Designing a nanobody against an LpdD-like protein

The target was the LpdD-like chaperone-like domain-containing protein from Candidatus Methanosuratincola: MGITASFGKGRYRIFAEAIQAGDGIIVYVGGGERPHIGGFSLSDPPASAVSFSIPLHKDFVVSHQVSEKVSRATGKRCLAVSGIHVENATKEEISMLVNNALACTDILIELMREAGLSSTASTSPTS

The starting nanobody, numbered sequentially rather than by an antibody scheme: QVQLVESGGGPVEAGGSLRLSCAASGRTSSISNTAWFRQAPGKEREFLSVLTRRGLLLSIADSVKGRFTMSRDPAKITVYLQMNGLKPEDTAVYYCAAAHPLFYSEDYRESWFDDWGQGTQVTVSS

The predicted pose of the binder on its target:
């Protein structure tokens, strides 16, 4: 079973799940009113992420950032899939959804460290 | 098959303090989240706080933030709830609960926790 996080309320709620896939990580980040598969990105350190999106969706922007954050934090290849939708979302609402998705991602990273998944560095080293 | 036993409840005067303990036994290595809930007479169970296995605080309810502190024994088999500045409205049965999946949420629900203690009564007199 994967590690999960949610952040945000109502139509701005984002759900995320991280699954260990051998030496790599798969992350789904979805939510809003209609979770789906809108795009994906693959990060494989040290290479930059490669992204794909369904036309007219901006999900690859989120999945790009998610895959890079997770890959950097874990040192592992990360496939991030995103599907966040709010009907007729304003620019401000889109920004809120993206921020919630990144908050979920930061939480997942912390939980992955708690679960003993490998990491290159901790933000609070002591000696 | 995890057994949880709460202790440390009892009567206390308003403004006072109590420290609750939750001792876990059985398959404790399978626990990822440990939480405190409480249930006042005639009310639904209320989420208070949740820690991870290593003692990372994931959440604490606004109603008790600043007064209650959740912590874990370094041996990681006992968790505590330090309750300061107690008020009559804190009167309740306090429950320890454990969940196997590691998860974060802004709204923790009792249905996400599989193992529960019997509860310990806290009674705060005015």
């Amino acid at each position: 079973m994967g590690i999960t996080a949610s952040f945000g309320k109502g139509r701005y709620r984002i759900f995320a799940e991280a699954i260990q896939a051998g030496d790599g990580i798969i992350v789904y980040v979805g939510g809003g009113e209609r979770p789906h598969i809108g795009g994906f990105s693959l990060s494989d350190p040290p290479a930059s992420a490669v992204s794909f999106s369904i036309p007219l969706h901006k999900d690859f922007v989120v999945s790009h950032q998610v895959s890079e954050k997770v890959s950097r934090a874990t040192g592992k290849r990360c496939l991030a899939v995103s599907g966040i939708h709010v009907e007729n979302a304003t620019k401000e609402e889109i920004s809120m959804l993206v921020n919630n998705a990144l908050a979920c991602t930061d939480i997942l990273i912390e939980l992955m460290r708690e679960a003993g998944l490998s990491s290159t560095a901790s933000t609070s080293p002591t000696s | 098959q995890v057994q949880l036993v709460e202790s440390g409840g009892g009567p206390v005067e308003a403004g006072g303090s109590l420290r609750l303990s939750c001792a876990a036994s059985g398959r404790t290595s399978s626990i990822s989240n440990t939480a405190w809930f409480r249930q006042a007479p005639g009310k639904e169970r209320e989420f208070l706080s949740v820690l991870t296995r290593r003692g990372l605080l994931l959440s604490i309810a606004d109603s008790v933030k600043g007064r209650f502190t959740m912590s874990r024994d370094p041996a990681k088999i006992t968790v505590y709830l330090q309750m300061n500045g107690l008020k009559p409205e804190d009167t309740a049965v306090y429950y320890c609960a454990a969940a196997h999946p590691l998860f974060y949420s802004e709204d923790y629900r009792e249905s996400w926790f599989d193992d529960w203690g019997q509860g310990t009564q806290v009674t705060v007199s005015s």

Nothing was measured in the laboratory; all structures and effects on binding were predicted by a model.

1. The first candidate carried the nanobody mutations Leu56Ser, Leu58Phe and Phe103Val. Leu56 had grazed target Glu110 and Glu114, Leu58 target Leu111, and Phe103 target Thr4 and Leu111. Predicted binding was weaker, so the starting design remained the current lead. The complex could not be modelled reliably, leaving the cause unclear.

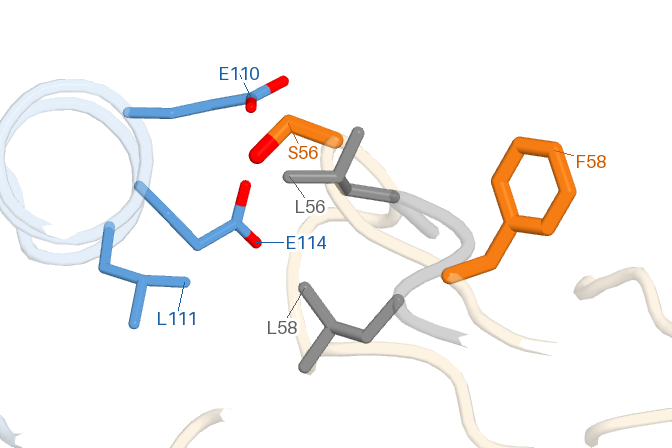
Leu56Ser and Leu58Phe overlaid on the earlier pose, with old side chains gray, new ones orange, and target Glu110, Leu111 and Glu114 blue. In every panel, a dashed line is a polar contact in that particular model; some don't hold up in repeat predictions, and the text doesn't count them.

2. Phe103Met, Glu106Pro and Asp107Glu altered CDR3. Phe103 had been peripheral and Asp107 without steady contact, while Glu106 lay against target Phe7 and hydrogen-bonded to the Gly8 backbone. Predicted affinity was lower, and the pose was uncertain. Proline cannot make that side-chain bond, which may have contributed.

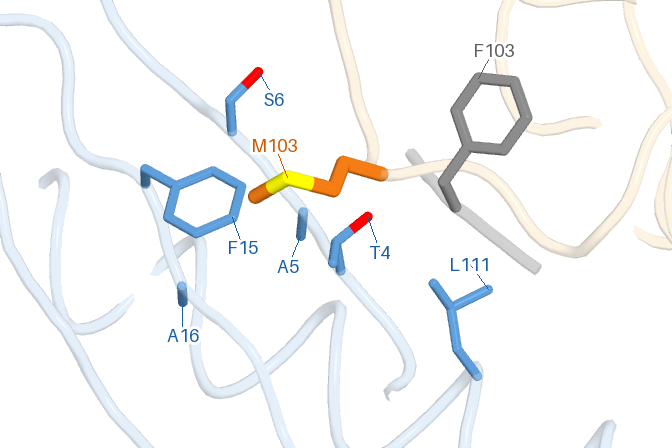
Phe103Met overlaid on the earlier pose, near target Thr4, Ser6 and Leu111.

3. Next came Phe103Gln, Ser105Thr and Trp112Leu. Phe103 had brushed target Thr4 and Leu111, Ser105 had hydrogen-bonded to target Ser6, and Trp112 had no lasting contact. Predicted binding was stronger, making this the current lead. The new residues kept the same contacts, which therefore did not explain the gain.

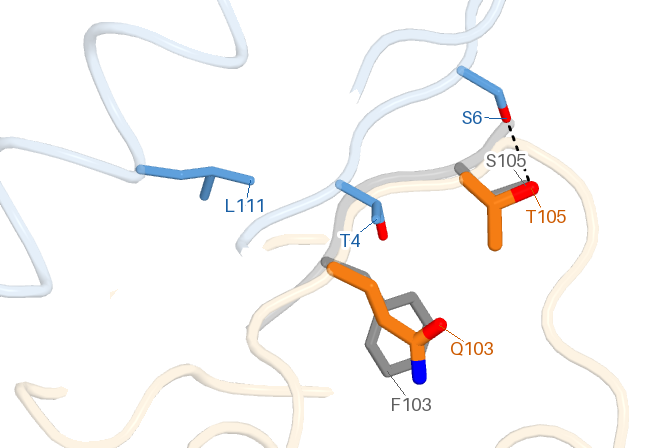
Phe103Gln and Ser105Thr with target Thr4, Ser6 and Leu111.

4. Gln103Phe replaced a residue lightly touching target Thr4 and Leu111, and Glu106Trp one bonded to the target's Gly8 backbone. Predicted affinity was much lower, with no dependable pose. Since the starting design had accommodated Phe103, suspicion fell on exchanging the glutamate's hydrogen-bond acceptor for a bulky ring.

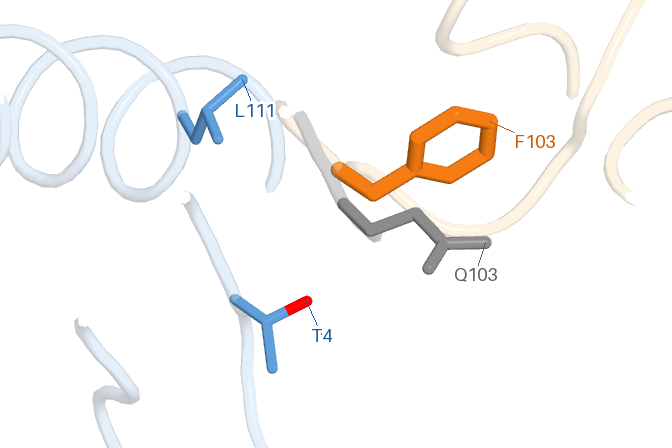
Gln103Phe with target Thr4 and Leu111.

5. This candidate combined Thr52Tyr, Leu58Phe, Leu102Tyr and Tyr104Trp. Thr52 had hydrogen-bonded to Glu114 on the target helix, where Leu58 grazed Leu111. Leu102 and Tyr104 had paired their backbones with the target strand at Thr4 and Ser6, their side chains reaching Ile3, Ala5, Ile107, Leu111 and Glu114. Binding was predicted to be far weaker. No reliable pose emerged, perhaps because four enlargements together overcrowded the interface.

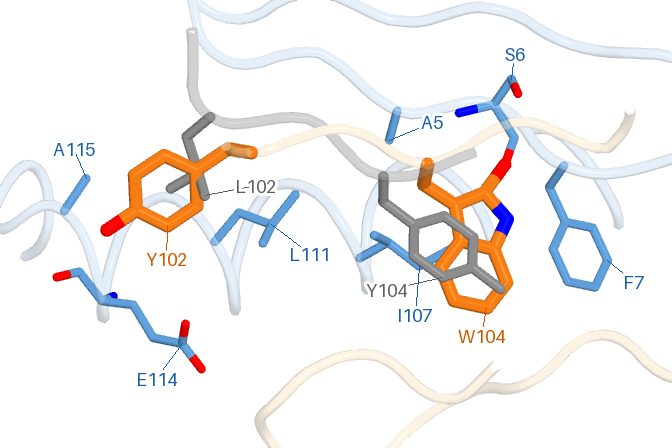
Leu102Tyr and Tyr104Trp with target Ala5, Ile107, Leu111 and Glu114.

6. Pro101Lys and Tyr108Trp changed a proline skimming target Met1 and Gly2 and a tyrosine without steady contact. With higher predicted affinity, this candidate became the current lead. Lys101 rested against target Thr4, Trp108 made no steady contact, and the backbone of binder Arg53 gained a hydrogen bond to target Glu114. Removing proline may have let the loop settle, though neither mutation was tested alone.

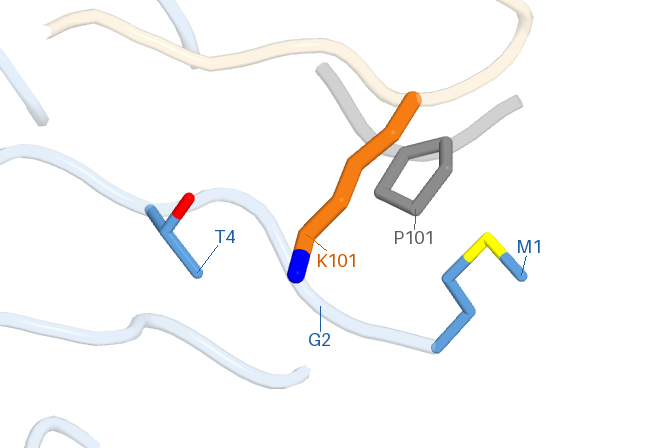
Pro101Lys with target Met1, Gly2 and Thr4.

7. Asn33Leu, Leu56Lys, Ala99Ser and Leu102Tyr followed. Asn33 and Ala99 had lacked steady contacts, Leu56 had grazed target Glu110 and Glu114, and Leu102 had nestled against target Ile3, Leu111 and Glu114. Predicted binding was stronger, and all four mutations entered the current lead. Lys56 lay along both glutamates and formed a salt bridge with Glu110. Tyr102 kept the leucine's contacts, reached target Ala115 and hydrogen-bonded to the Glu114 backbone. Binder Leu58 settled against target Leu111, while Leu33 and Ser99 stayed out of contact. Charge pairing and the added hydroxyl plausibly outweighed losing Lys101's contact and the bonds from the binder's Arg53 and Arg54 backbones.

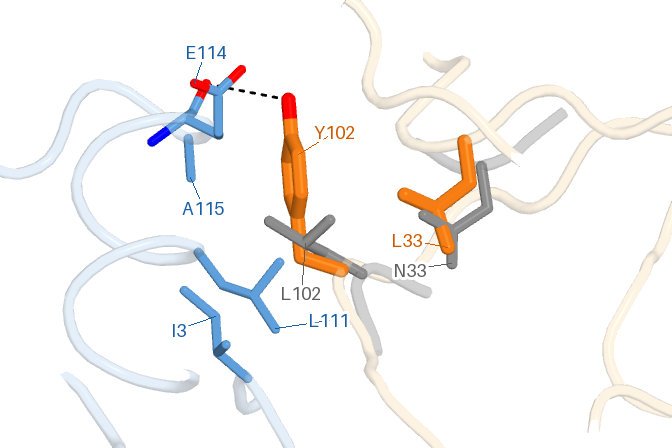
Leu102Tyr and Asn33Leu with target Ile3, Leu111, Glu114 and Ala115.

8. The mutations were Arg54Tyr, Gln103Asn, Tyr104Thr and Thr105Ser. Arg54 had bonded to the target's Glu114 backbone, Tyr104 had covered target Ala5 and Ile107, and the other two made only glancing contacts. Predicted affinity came out far lower, with no trustworthy pose. Threonine may have been too small to replace the ring, and losing arginine's bond could also have mattered.

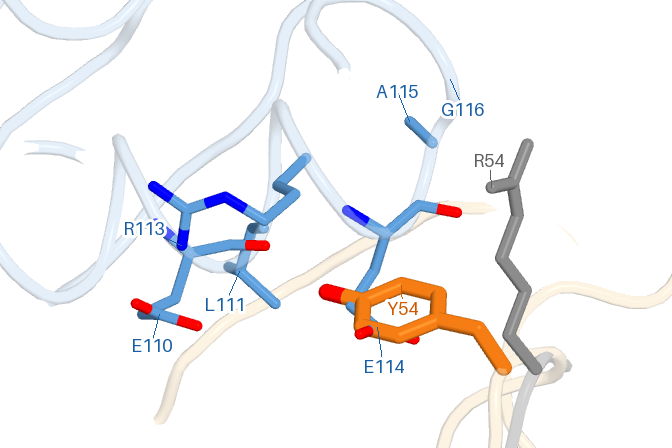
Arg54Tyr overlaid on the earlier pose, near target Arg113, Glu114 and Ala115.

9. Thr52Arg, Tyr104Gln and Glu106Arg replaced the partners of target Glu114, of Ala5 and Ile107, and of Phe7 and Gly8, respectively. Much weaker binding was predicted, and the nanobody's placement was uncertain. Glutamine probably suited the nonpolar patch poorly, and arginine could not accept a hydrogen bond as Glu106 had.

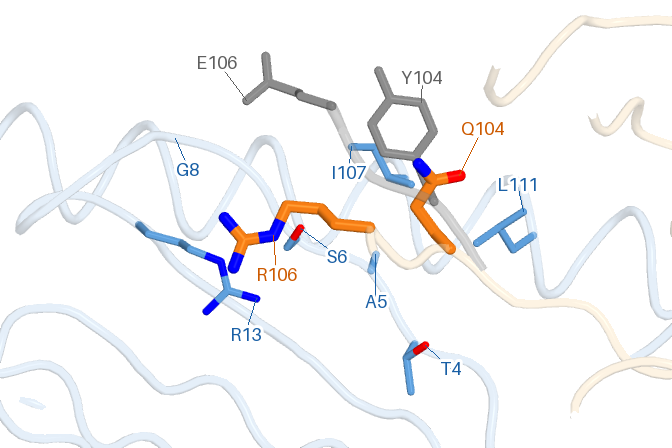
Tyr104Gln and Glu106Arg with target Ala5, Gly8, Arg13 and Ile107.

10. This candidate carried Lys56His, Leu58Ala, Tyr102Phe and Tyr104Phe. In order, the old residues had engaged target Glu110, Leu111, the Glu114 backbone, and Ala5 with Ile107. Predicted affinity was much lower. No pose was dependable, but the cost may have come from losing a firm positive charge, nonpolar bulk and both hydroxyls together.

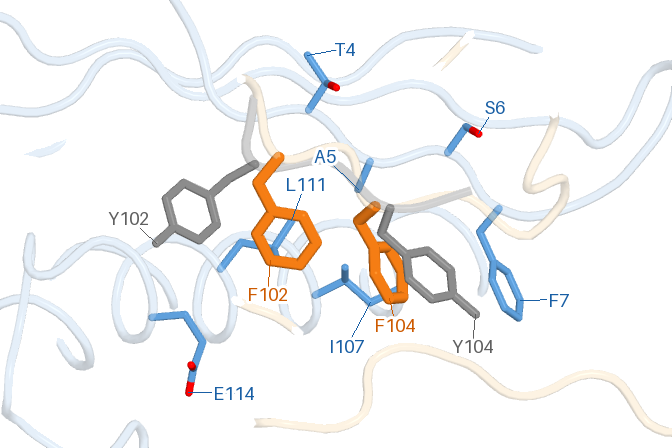
Tyr102Phe and Tyr104Phe overlaid on the earlier pose, near target Ala5, Ile107, Leu111 and Glu114.

11. Lys56Leu, Tyr102Leu, Gln103Phe and Thr105Ser restored starting residues. Lys56 had paired with target Glu110 and Tyr102 with the Glu114 backbone, while the others touched the target lightly. Predicted binding was weaker. The salt bridge disappeared, and Leu102 kept its packing but lacked the hydrogen bonds to target Thr4 and Glu114. Closer contact between Phe103 and target Thr4, and a regained bond from the binder's Arg54 backbone, apparently did not compensate.

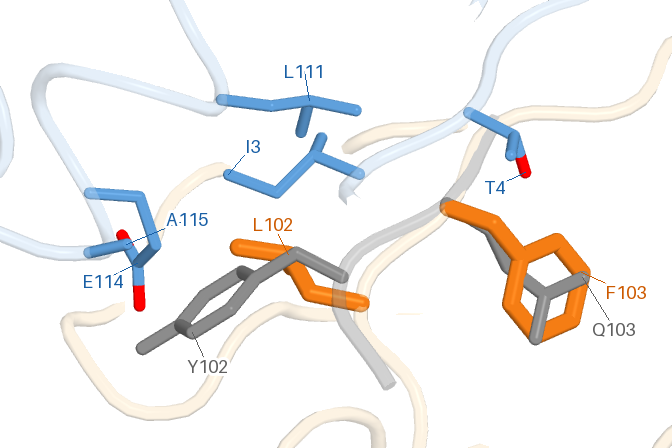
Tyr102Leu and Gln103Phe with target Ile3, Thr4, Leu111 and Glu114.

12. Arg54Tyr, Leu58Asp and Tyr104Lys altered residues resting on target Glu114, on Leu111, and on Ala5 and Ile107, respectively. The result was far lower predicted affinity and an unresolved pose. Placing charges against nonpolar surface was a likely cause, because burying them strips away their water.

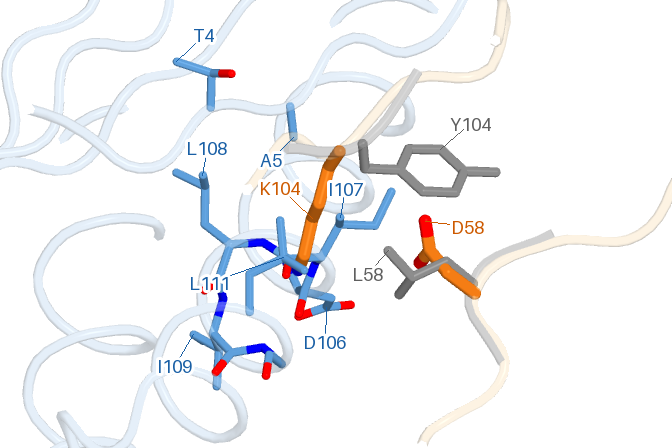
Tyr104Lys and Leu58Asp overlaid on the earlier pose, near target Ala5, Ile107 and Leu111.

13. Arg54Tyr, Gly55Tyr, Lys56Tyr and Leu58Met rebuilt the CDR2 stretch facing target Glu110, Leu111 and Glu114. Predicted binding was much weaker, with no reliable placement. Three consecutive rings may have crowded the helix while removing positive charges that complemented its glutamates.

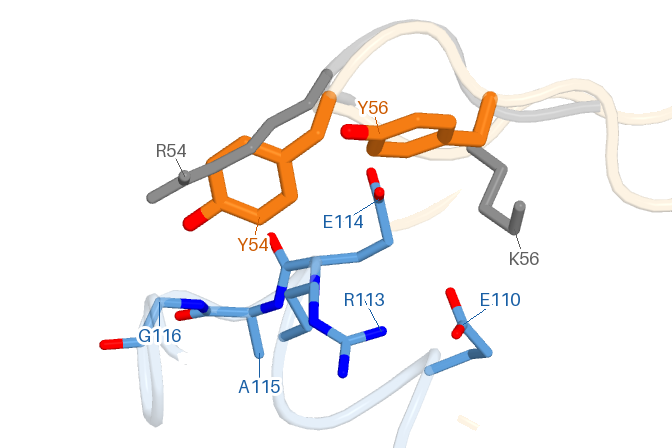
Arg54Tyr and Lys56Tyr overlaid on the earlier pose, near target Glu110, Arg113 and Glu114.

14. Thr52Tyr and Tyr102Asn replaced residues that both hydrogen-bonded to target Glu114. Affinity was predicted to be far lower. Tyr52 leaned on target Leu111 and Glu114 without that bond, and Asn102 retained only target Ile3 and the backbone pairing with Thr4. Lost hydrogen bonds and the missing ring at 102 probably loosened the hold on the helix.

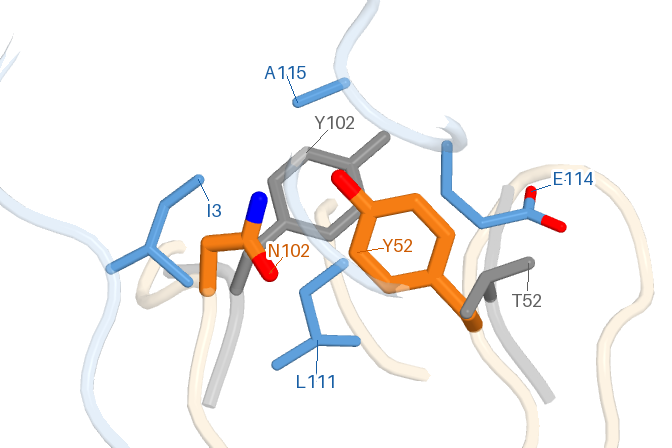
Tyr102Asn and Thr52Tyr with target Ile3, Leu111, Glu114 and Ala115.

15. Gly55Ala, Lys56Leu and Tyr102Ile changed a glycine grazing target Glu114, the partner of target Glu110, and the ring bonded to the Glu114 backbone. Predicted binding was weaker. Ala55 had no steady contact, Leu56 merely brushed the glutamates, and Ile102 lost Glu114 while keeping its other contacts. Nonpolar packing again seemed an incomplete substitute for polar bonds.

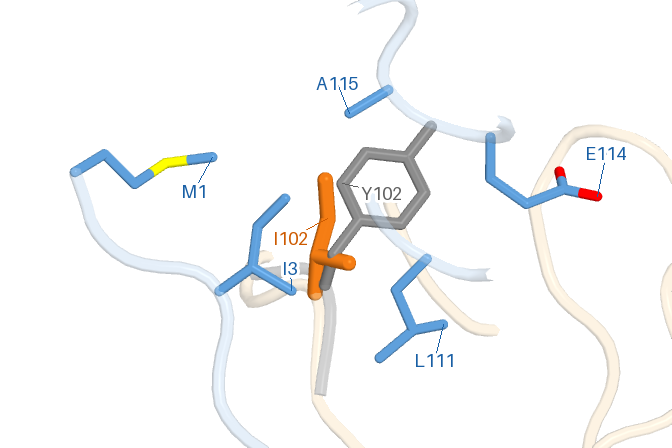
Tyr102Ile with target Ile3, Leu111, Glu114 and Ala115.

Candidate 7 was the best overall, with a confidently modelled interface and far higher predicted affinity than the start. It combined the mutations of candidates 3, 6 and 7: QVQLVESGGGPVEAGGSLRLSCAASGRTSSISLTAWFRQAPGKEREFLSVLTRRGKLLSIADSVKGRFTMSRDPAKITVYLQMNGLKPEDTAVYYCAASHKYQYTEDWRESLFDDWGQGTQVTVSS

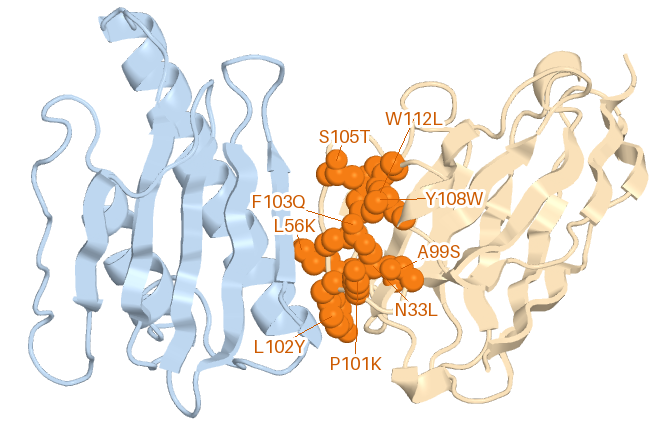
The final complex, with the target pale blue, the binder pale orange and side chains differing from the start as orange spheres.

The predictions favored a binder that held both the target's strand and its helix. In CDR3, this meant tyrosines at 102 and 104, pairing their backbones with target Thr4 and Ser6 and covering Ile3, Ala5, Ile107, Leu111 and Ala115. Tyr102 also bonded to the target's Glu114 backbone, and binder Glu106 supplied an acceptor for the target's Gly8 backbone. In CDR2, the predictions favored small, polar Thr52 and positive Arg54 at target Glu114, positive Lys56 opposite target Glu110, and nonpolar Leu58 against target Leu111.

They disfavored bulky residues at binder position 52, tyrosine at 54, charges at 58 or 104, and replacing Lys56, Tyr102, Tyr104 or Glu106. Because every candidate carried several mutations, these preferences for individual positions remained inferences.